Student: An arginine on a helix of our target, an anti-sigma factor antagonist from Chloroflexota, meets all three binding loops of this nanobody.

Target: MNITVAEHVQRTVTIAIKDRFDVVTAPQLKAEVERLLDEGVVDFVIDLAATPFMDSAGMAVLVTLLRRCRMKGGNVKLVWPQAEPVQRTLTLTRFDQVFEILGR

Starting binder: QVQLVESGGGLVQPGGSLRLSCVASGFSSLPPPFVDYGWFRQAPGKEREGLSRIGGDFDDETSYSDSVKGRFTISRDNAKNTVYLQMNSLKPEDTAVYYCARYELRRGGGDEYDYWGQGTQVTVSS

Folding the sequences together gives this model.
Amino acid sequence: MNITVAEHVQRTVTIAIKDRFDVVTAPQLKAEVERLLDEGVVDFVIDLAATPFMDSAGMAVLVTLLRRCRMKGGNVKLVWPQAEPVQRTLTLTRFDQVFEILGR
Amino acid sequence: QVQLVESGGGLVQPGGSLRLSCVASGFSSLPPPFVDYGWFRQAPGKEREGLSRIGGDFDDETSYSDSVKGRFTISRDNAKNTVYLQMNSLKPEDTAVYYCARYELRRGGGDEYDYWGQGTQVTVSS
């Protein structure tokens, strides 16, 4: 048997957000995902299951991340939040039509 | 379906300026924050070149290719569903057909622009 074997490694980073995801906290996540993007990570899972609150600053970080990943051939998936106010925000802003949703 | 129509092309002398417009029309379920626009051009015998991109309202991020940075400016007016490309300090090598393109951040979407205009000719010649 004449075969060739090559290994390819792809990184997918999961980030769980267990604090408020708002104007106060969003800059830290933005900095972390920018660092990971610079390292060549293009696939993320952002886990919102335990996120108690999210505002427009948090939403902007997610949309920017999705745009950057998609333009590099990657993707961003969201784990569905348990907190009802966050669920409502995602539905009203159409994030569930834009992101692939896990755990819904 | 969305349709894109470019306008504002024409003949201009070197060092001159032109402003291109791209009007988006038709039906779309995605609001502006999830819609990006880009400008591209293609000269005869060359590959299509990406020039500039502008993101949605959540992210005012713009980007430019090195060939046009500092001379071209992209902007958008969501109320008019219009995207602009201001082209200053035009050179003969800027001669091409210019296209606008629309990218929609849809679930299951890829890395390719979804809609393209028919193009508008820009000719820079003395």
């Amino acid at each position: 048997m004449n075969i060739t074997v090559a290994e390819h490694v792809q990184r997918t980073v999961t980030i769980a957000i267990k604090d408020r995801f708002d104007v106060v906290t969003a800059p830290q996540l933005k900095a972390e995902v920018e660092r990971l993007l610079d390292e060549g990570v293009v696939d993320f899972v952002i886990d919102l299951a335990a996120t108690p609150f999210m505002d427009s600053a948090g939403m902007a970080v997610l949309v920017t991340l999705l745009r950057r990943c998609r333009m590099k051939g990657g993707n961003v998936k969201l784990v569905w939040p348990q907190a009802e106010p966050v669920q409502r925000t995602l539905t009203l802003t159409r994030f569930d039509q834009v992101f692939e949703i896990l755990g819904r | 379906q969305v349709q894109l129509v470019e306008s504002g092309g024409g003949l201009v002398q070197p060092g001159g300026s032109l402003r291109l417009s791209c009007v988006a029309s038709g039906f779309s379920s995605l609001p502006p924050p999830f819609v990006d626009y880009g400008w591209f051009r293609q000269a005869p015998g060359k590959e299509r070149e990406g020039l500039s991109r502008i993101g949605g309202d959540f992210d005012d991020e713009t980007s430019y290719s090195d060939s046009v940075k500092g001379r071209f400016t992209i902007s958008r007016d969501n109320a008019k569903n219009t995207v602009y490309l201001q082209m200053n300090s035009l050179k003969p090598e800027d001669t091409a057909v210019y296209y606008c393109a629309r990218y929609e951040l849809r679930r299951g979407g890829g890395d390719e622009y979804d809609y393209w205009g028919q193009g508008t000719q820009v000719t820079v010649s003395s």

What surrounds that arginine?

Tutor: Target Arg67 lies between a hydrophobic patch (Val63, Phe95, Val98) and Met71. Numbering is sequential along each chain, not by an antibody scheme. All structures and outcomes here are computed, from assessing predicted interfaces, rather than measured.

Student: Our template is the best binder so far, and mutations are always on the binder. What about Pro33→Asn + Gly110→Tyr?

Tutor: In CDR1, Pro33's backbone hydrogen-bonds to target Arg67; in CDR3, Gly110 grazes target Arg70. The pair is predicted to be very harmful. No reliable pose emerges, so contacts cannot explain why.

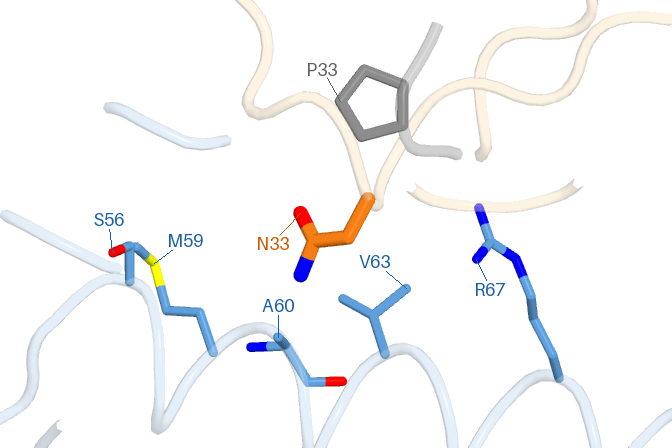
Pro33→Asn near target Val63 and Arg67, with the old side chain gray, the new orange and target residues blue. Only one of the repeated predictions is pictured each time, with dashes for its possible hydrogen bonds; the discussion ignores those that don't recur across predictions.

Student: And Leu30→Phe + Pro33→Leu?

Tutor: Leu30 brushes target Val98, and Pro33 has that backbone bond. This mutant is predicted to be harmless, but doesn't replace the template. Both new side chains only skim the target.

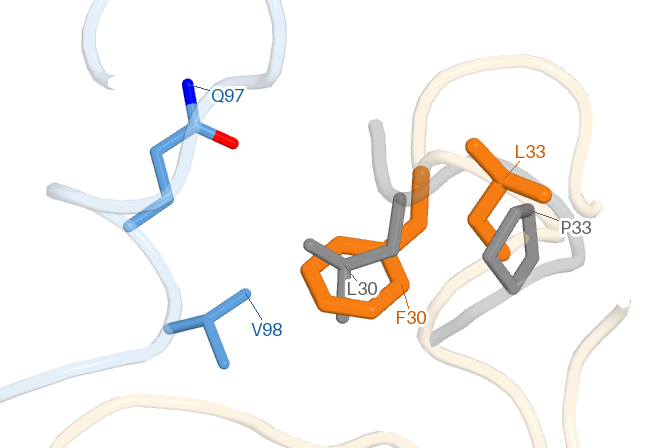
Leu30→Phe + Pro33→Leu near target Gln97 and Val98.

Student: What of Pro33→Leu + Phe58→Tyr + Asp111→Tyr?

Tutor: Pro33 bonds to target Arg67, CDR2's Phe58 covers target Ala60 and Val63, and CDR3's Asp111 meets target Met71. The modelled interface improves, making this the template. Leu33 keeps the bond and reaches target Val63 and Phe95, Tyr58 retains Ala60, and Tyr111 spans target Arg67, Arg70 and Met71. Broader packing probably helps, though no mutation is isolated.

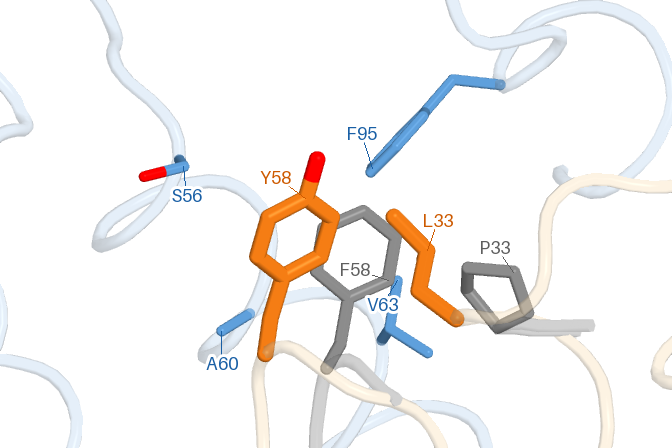
Pro33→Leu and Phe58→Tyr near target Ala60, Val63 and Phe95.

Student: How about Asp36→Trp + Tyr58→Phe + Gly108→Tyr?

Tutor: CDR1's Asp36 forms a salt bridge with target Arg67, Tyr58 rests on target Ala60, and Gly108 grazes target Arg70. The mutant is predicted to bind much more weakly. Trp36 lies against target Val63 and Arg67 but cannot balance the arginine's charge, a likely cost.

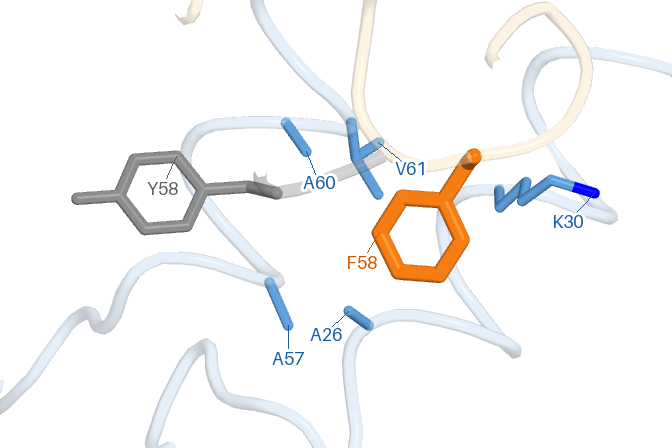
Tyr58→Phe near target Ala60, with the old binder overlaid on the new pose.

Student: Leu33→Pro + Gly109→Pro?

Tutor: Leu33 contacts target Val63 and Phe95, while Gly109 brushes target Arg70. Here the modelled interface deteriorates. Pro33 keeps the backbone bond but loses that hydrophobic contact, which may explain it; Pro109 stays peripheral.

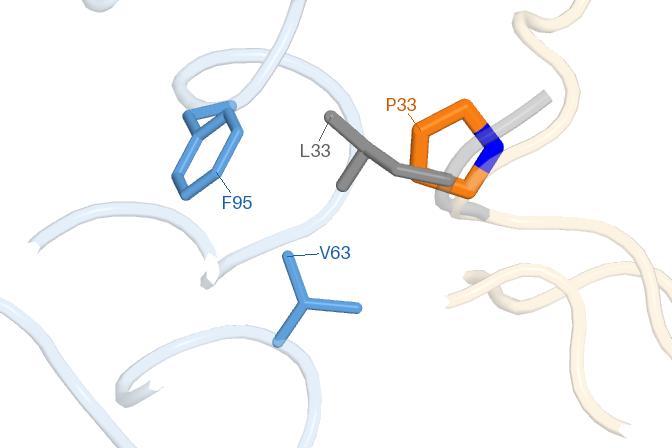
Leu33→Pro beside target Val63 and Phe95.

Student: What happens with Phe34→Ile + Gly109→Pro + Tyr111→Ser?

Tutor: Phe34 nestles among target Val63, Arg94, Phe95 and Val98; Gly109 skims target Arg70, and Tyr111 lies along the Arg67 helix. By the model, this mutant is far less likely to bind. It has no dependable pose, perhaps because both aromatic rings go.

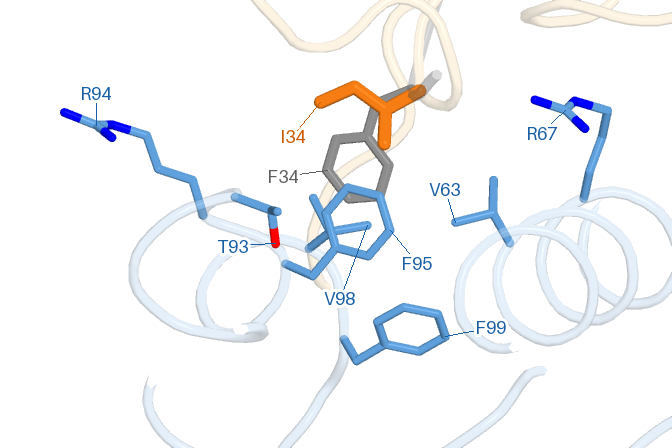
Phe34→Ile among target Val63, Phe95 and Val98.

Student: And Phe34→Leu + Gly108→Lys + Tyr111→Ser?

Tutor: That replaces the same rings, plus a glycine grazing target Arg70. It is predicted to be very harmful. Leu34 retains only target Val98, and Ser111 only target Met71, suggesting that smaller side chains leave these surfaces poorly covered.

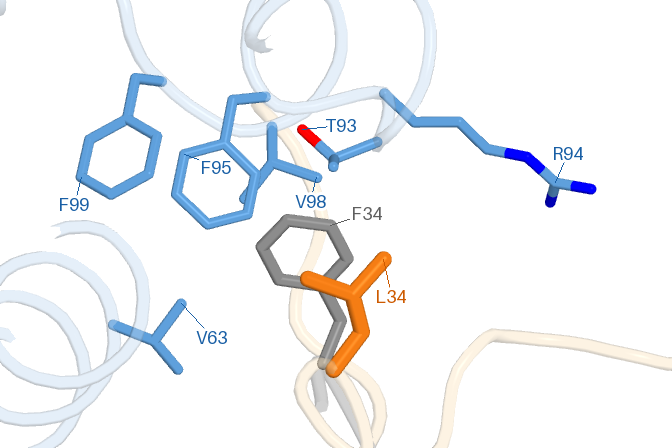
Phe34→Leu among target Val63, Phe95 and Val98.

Student: What about Leu33→Pro + Gly108→Asn?

Tutor: Leu33 sits on the target's hydrophobic patch, Gly108 near its Arg70. Weaker binding is predicted. Pro33 shifts to target Arg94 and Val98, and Asn108 finds no lasting partner. Again, losing the leucine's contacts may matter.

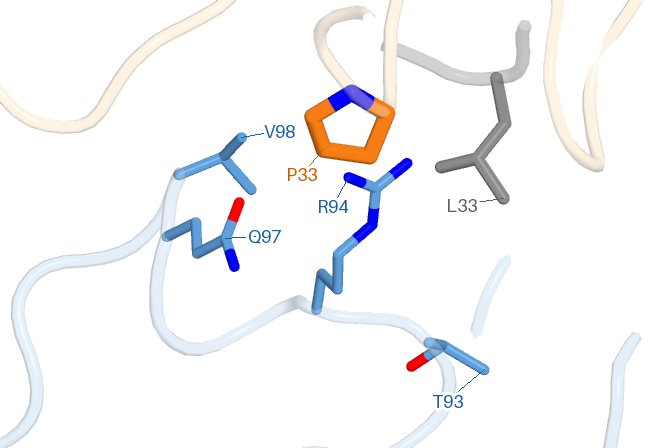
Leu33→Pro near target Arg94 and Val98, with the old binder overlaid on the new pose.

Student: Ser29→Asn + Gly55→Pro?

Tutor: Ser29 lightly touches target Arg94, as CDR2's Gly55 does target Arg67. The modelled interface holds level, so the template stays. Asn29 gains a backbone hydrogen bond to Arg94 and Pro55 leans on Arg67, possibly offset by binder Leu33 leaving target Phe95.

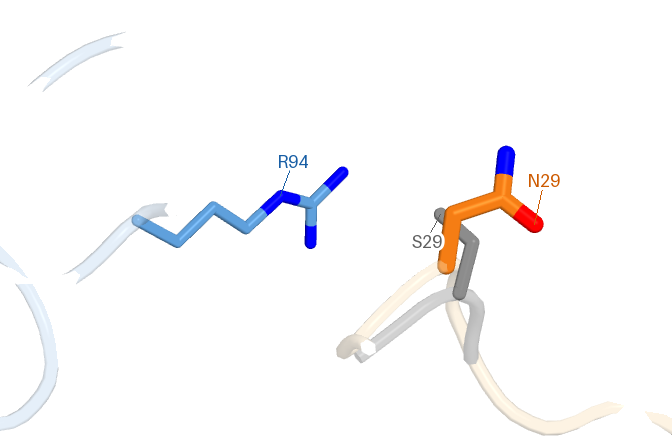
Ser29→Asn beside target Arg94.

Student: How does Phe34→Tyr + Arg107→Ser fare?

Tutor: Phe34 occupies the hydrophobic patch, and CDR3's Arg107 hydrogen-bonds to the backbone of target Asp96 and Val98. The pair is predicted to be harmless, though it isn't kept. Tyr34 stays on the patch and bonds to the backbone of target Thr93 and Arg94, perhaps compensating for Ser107's faint contacts.

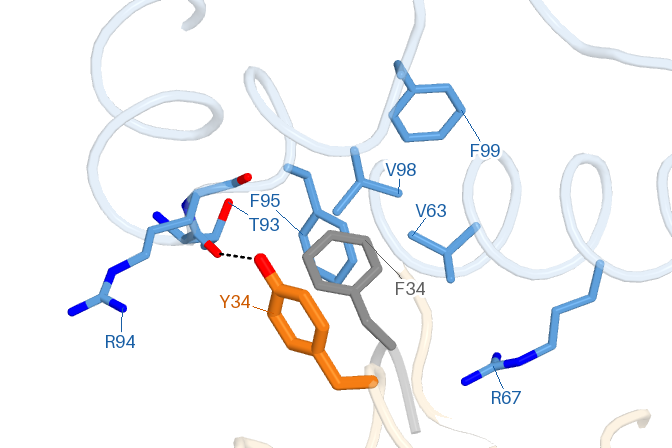
Phe34→Tyr near target Thr93, Arg94 and Phe95.

Student: And Ser29→Asn + Tyr103→Leu?

Tutor: Ser29 grazes target Arg94, and CDR3's Tyr103 grazes target Arg70. This mutant is predicted to bind more tightly and becomes the template. Asn29 bonds to Arg94, Leu103 has no stable contact, and binder Arg107 reaches target Phe99. The Asn29 bond accompanies no overall gain in the earlier mutant, so it may not be the whole reason.

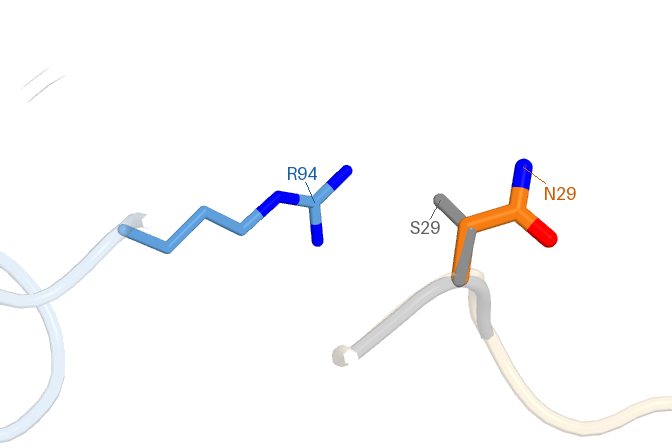
Ser29→Asn beside target Arg94.

Student: What of Leu33→Gln + Gly56→Asp + Gly109→His?

Tutor: Leu33 now contacts target Val63 and Arg67, Gly56 brushes that arginine, and Gly109's backbone bonds to target Arg70. Predicted binding is about unchanged, and the template stands. The new residues preserve those contacts, probably because backbone bonds can survive a change of side chain.

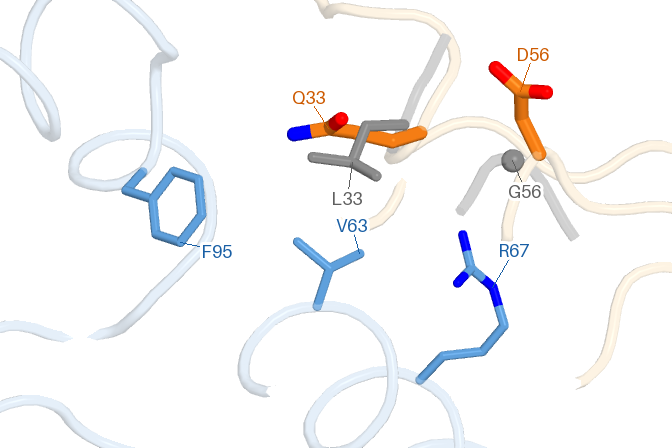
Leu33→Gln and Gly56→Asp near target Val63, Arg67 and Phe95.

Student: Arg106→Asp + Tyr111→Trp?

Tutor: Arg106's backbone bonds to target Arg70, and Tyr111 covers target Arg70 and Met71. The modelled interface deteriorates sharply. Trp111 keeps that coverage, but binder positions 106 and 109 lose their Arg70 bonds, and Arg107 leaves target Phe99 and Glu100. CDR3 seems to be displaced.

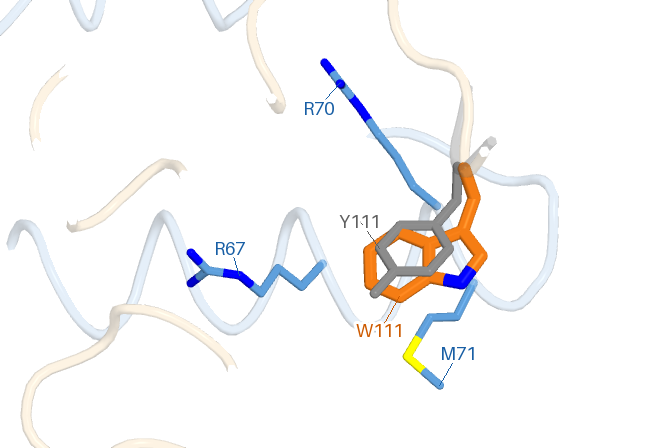
Tyr111→Trp beside target Arg67, Arg70 and Met71.

Student: How about Arg106→Lys + Gly108→Ala + Gly110→Pro?

Tutor: Arg106 bonds to target Arg70, which both glycines skim. The model makes this mutant less likely to bind. Lys106 loses the bond despite keeping the charge, and binder Arg107 loses contacts along target Gln97 to Phe99. Replacing flexible glycines may distort the loop.

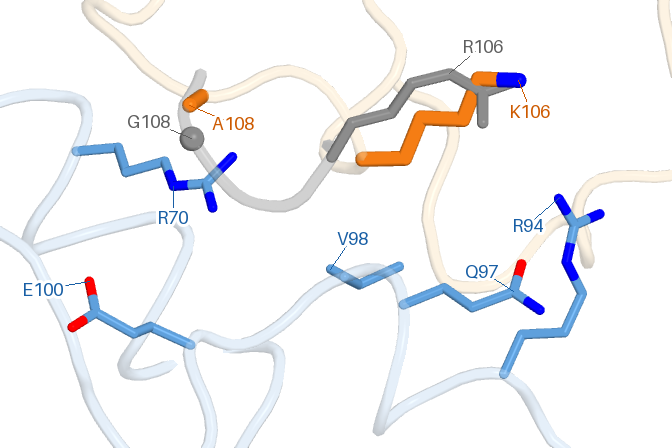
Arg106→Lys and Gly108→Ala near target Arg70, Val98 and Glu100.

Student: And Asp36→Glu + Gly110→Trp?

Tutor: Asp36 both lies against target Arg67 and pairs with its charge; Gly110 brushes target Arg70. These mutations are predicted to be harmful together. Glu36 keeps the salt bridge without the close fit, while Trp110 adds little contact. Either the longer acid or the lost glycine could be responsible.

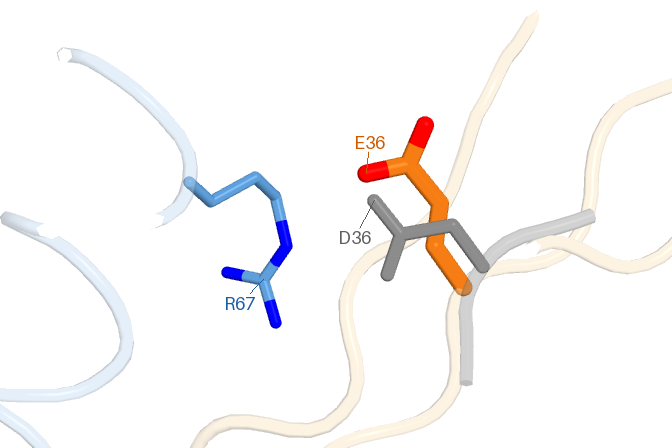
Asp36→Glu beside target Arg67.

Student: What about Asp57→Asn + Tyr111→Asp?

Tutor: CDR2's Asp57 hydrogen-bonds to target Thr64 and pairs with target Arg67; Tyr111 rests on target Arg70 and Met71. The mutant is predicted to bind more weakly. Asp111 keeps those partners while neutral Asn57 disengages, so the lost salt bridge is a plausible cause.

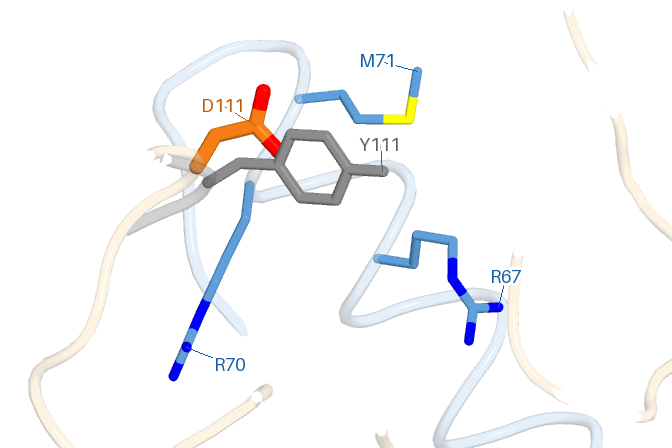
Tyr111→Asp beside target Arg67, Arg70 and Met71.

Student: Gly55→Pro + Gly56→Pro?

Tutor: Both glycines only graze target Arg67. The modelled interface improves, giving a new template. Around that arginine, binder Pro55 presses close, Tyr58 adds a hydrogen bond and Asp59 a salt bridge, although Leu33's backbone bond goes. The prolines may stiffen CDR2 in a suitable shape.

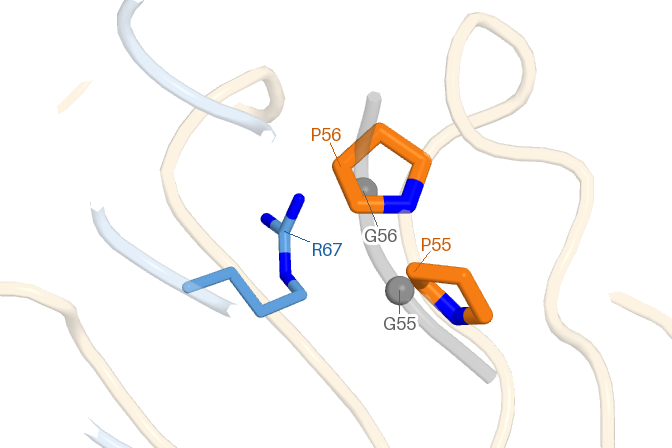
Gly55→Pro + Gly56→Pro beside target Arg67.

Student: And Leu105→Ile + Arg106→Phe + Gly109→Ala?

Tutor: Leu105 sits against target Leu66 and Arg67, while the other two bond through their backbones to target Arg70. Binding is far less likely, by the model. With no trustworthy pose, the cause remains unclear.

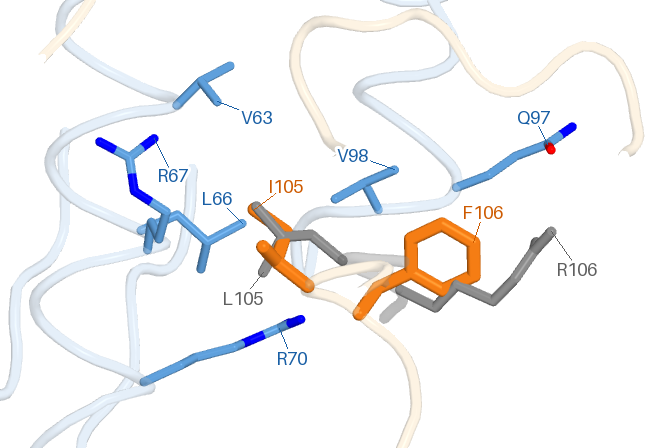
Leu105→Ile and Arg106→Phe near target Leu66, Arg67 and Arg70.

Student: Which design comes out best?

Tutor: The one carrying Ser29→Asn + Pro33→Leu + Gly55→Pro + Gly56→Pro + Phe58→Tyr + Tyr103→Leu + Asp111→Tyr. Its interface is confidently modelled, and it is predicted to bind much more tightly than the start.

Final binder: QVQLVESGGGLVQPGGSLRLSCVASGFSNLPPLFVDYGWFRQAPGKEREGLSRIPPDYDDETSYSDSVKGRFTISRDNAKNTVYLQMNSLKPEDTAVYYCARLELRRGGGYEYDYWGQGTQVTVSS

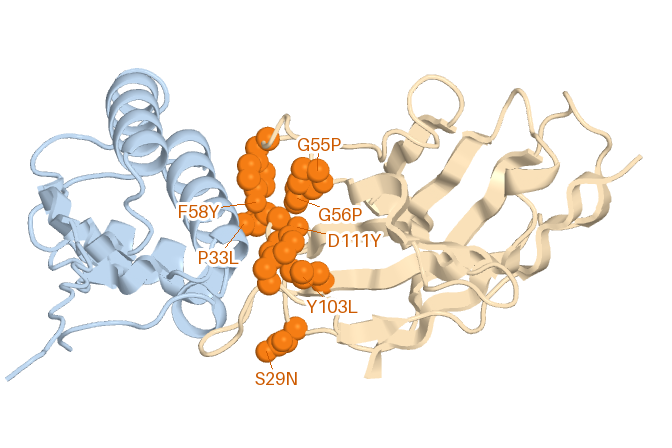
The final complex, target pale blue and binder pale orange, with side chains that differ from the start as orange spheres.

Student: So what does this target want from a binder?

Tutor: The predictions favor acids facing target Arg67 and Arg68, here binder Asp36, Asp59 and Glu61, with prolines at 55 and 56 shaping CDR2. On the hydrophobic patch they favor an aromatic at binder position 34, Phe or Tyr, with Leu or Gln tolerated at 33. Binder Tyr58, Leu105 and Tyr111 cover the Arg67 helix, while CDR3 holds target Arg70 and Asp96 to Val98 through backbone hydrogen bonds.

They disfavor replacing binder Asp36, neutralizing Asp57, shrinking 34 and 111 together, restoring Pro33, or disturbing CDR3 around Arg106. Since every mutant combines mutations, each single-position preference remains an inference.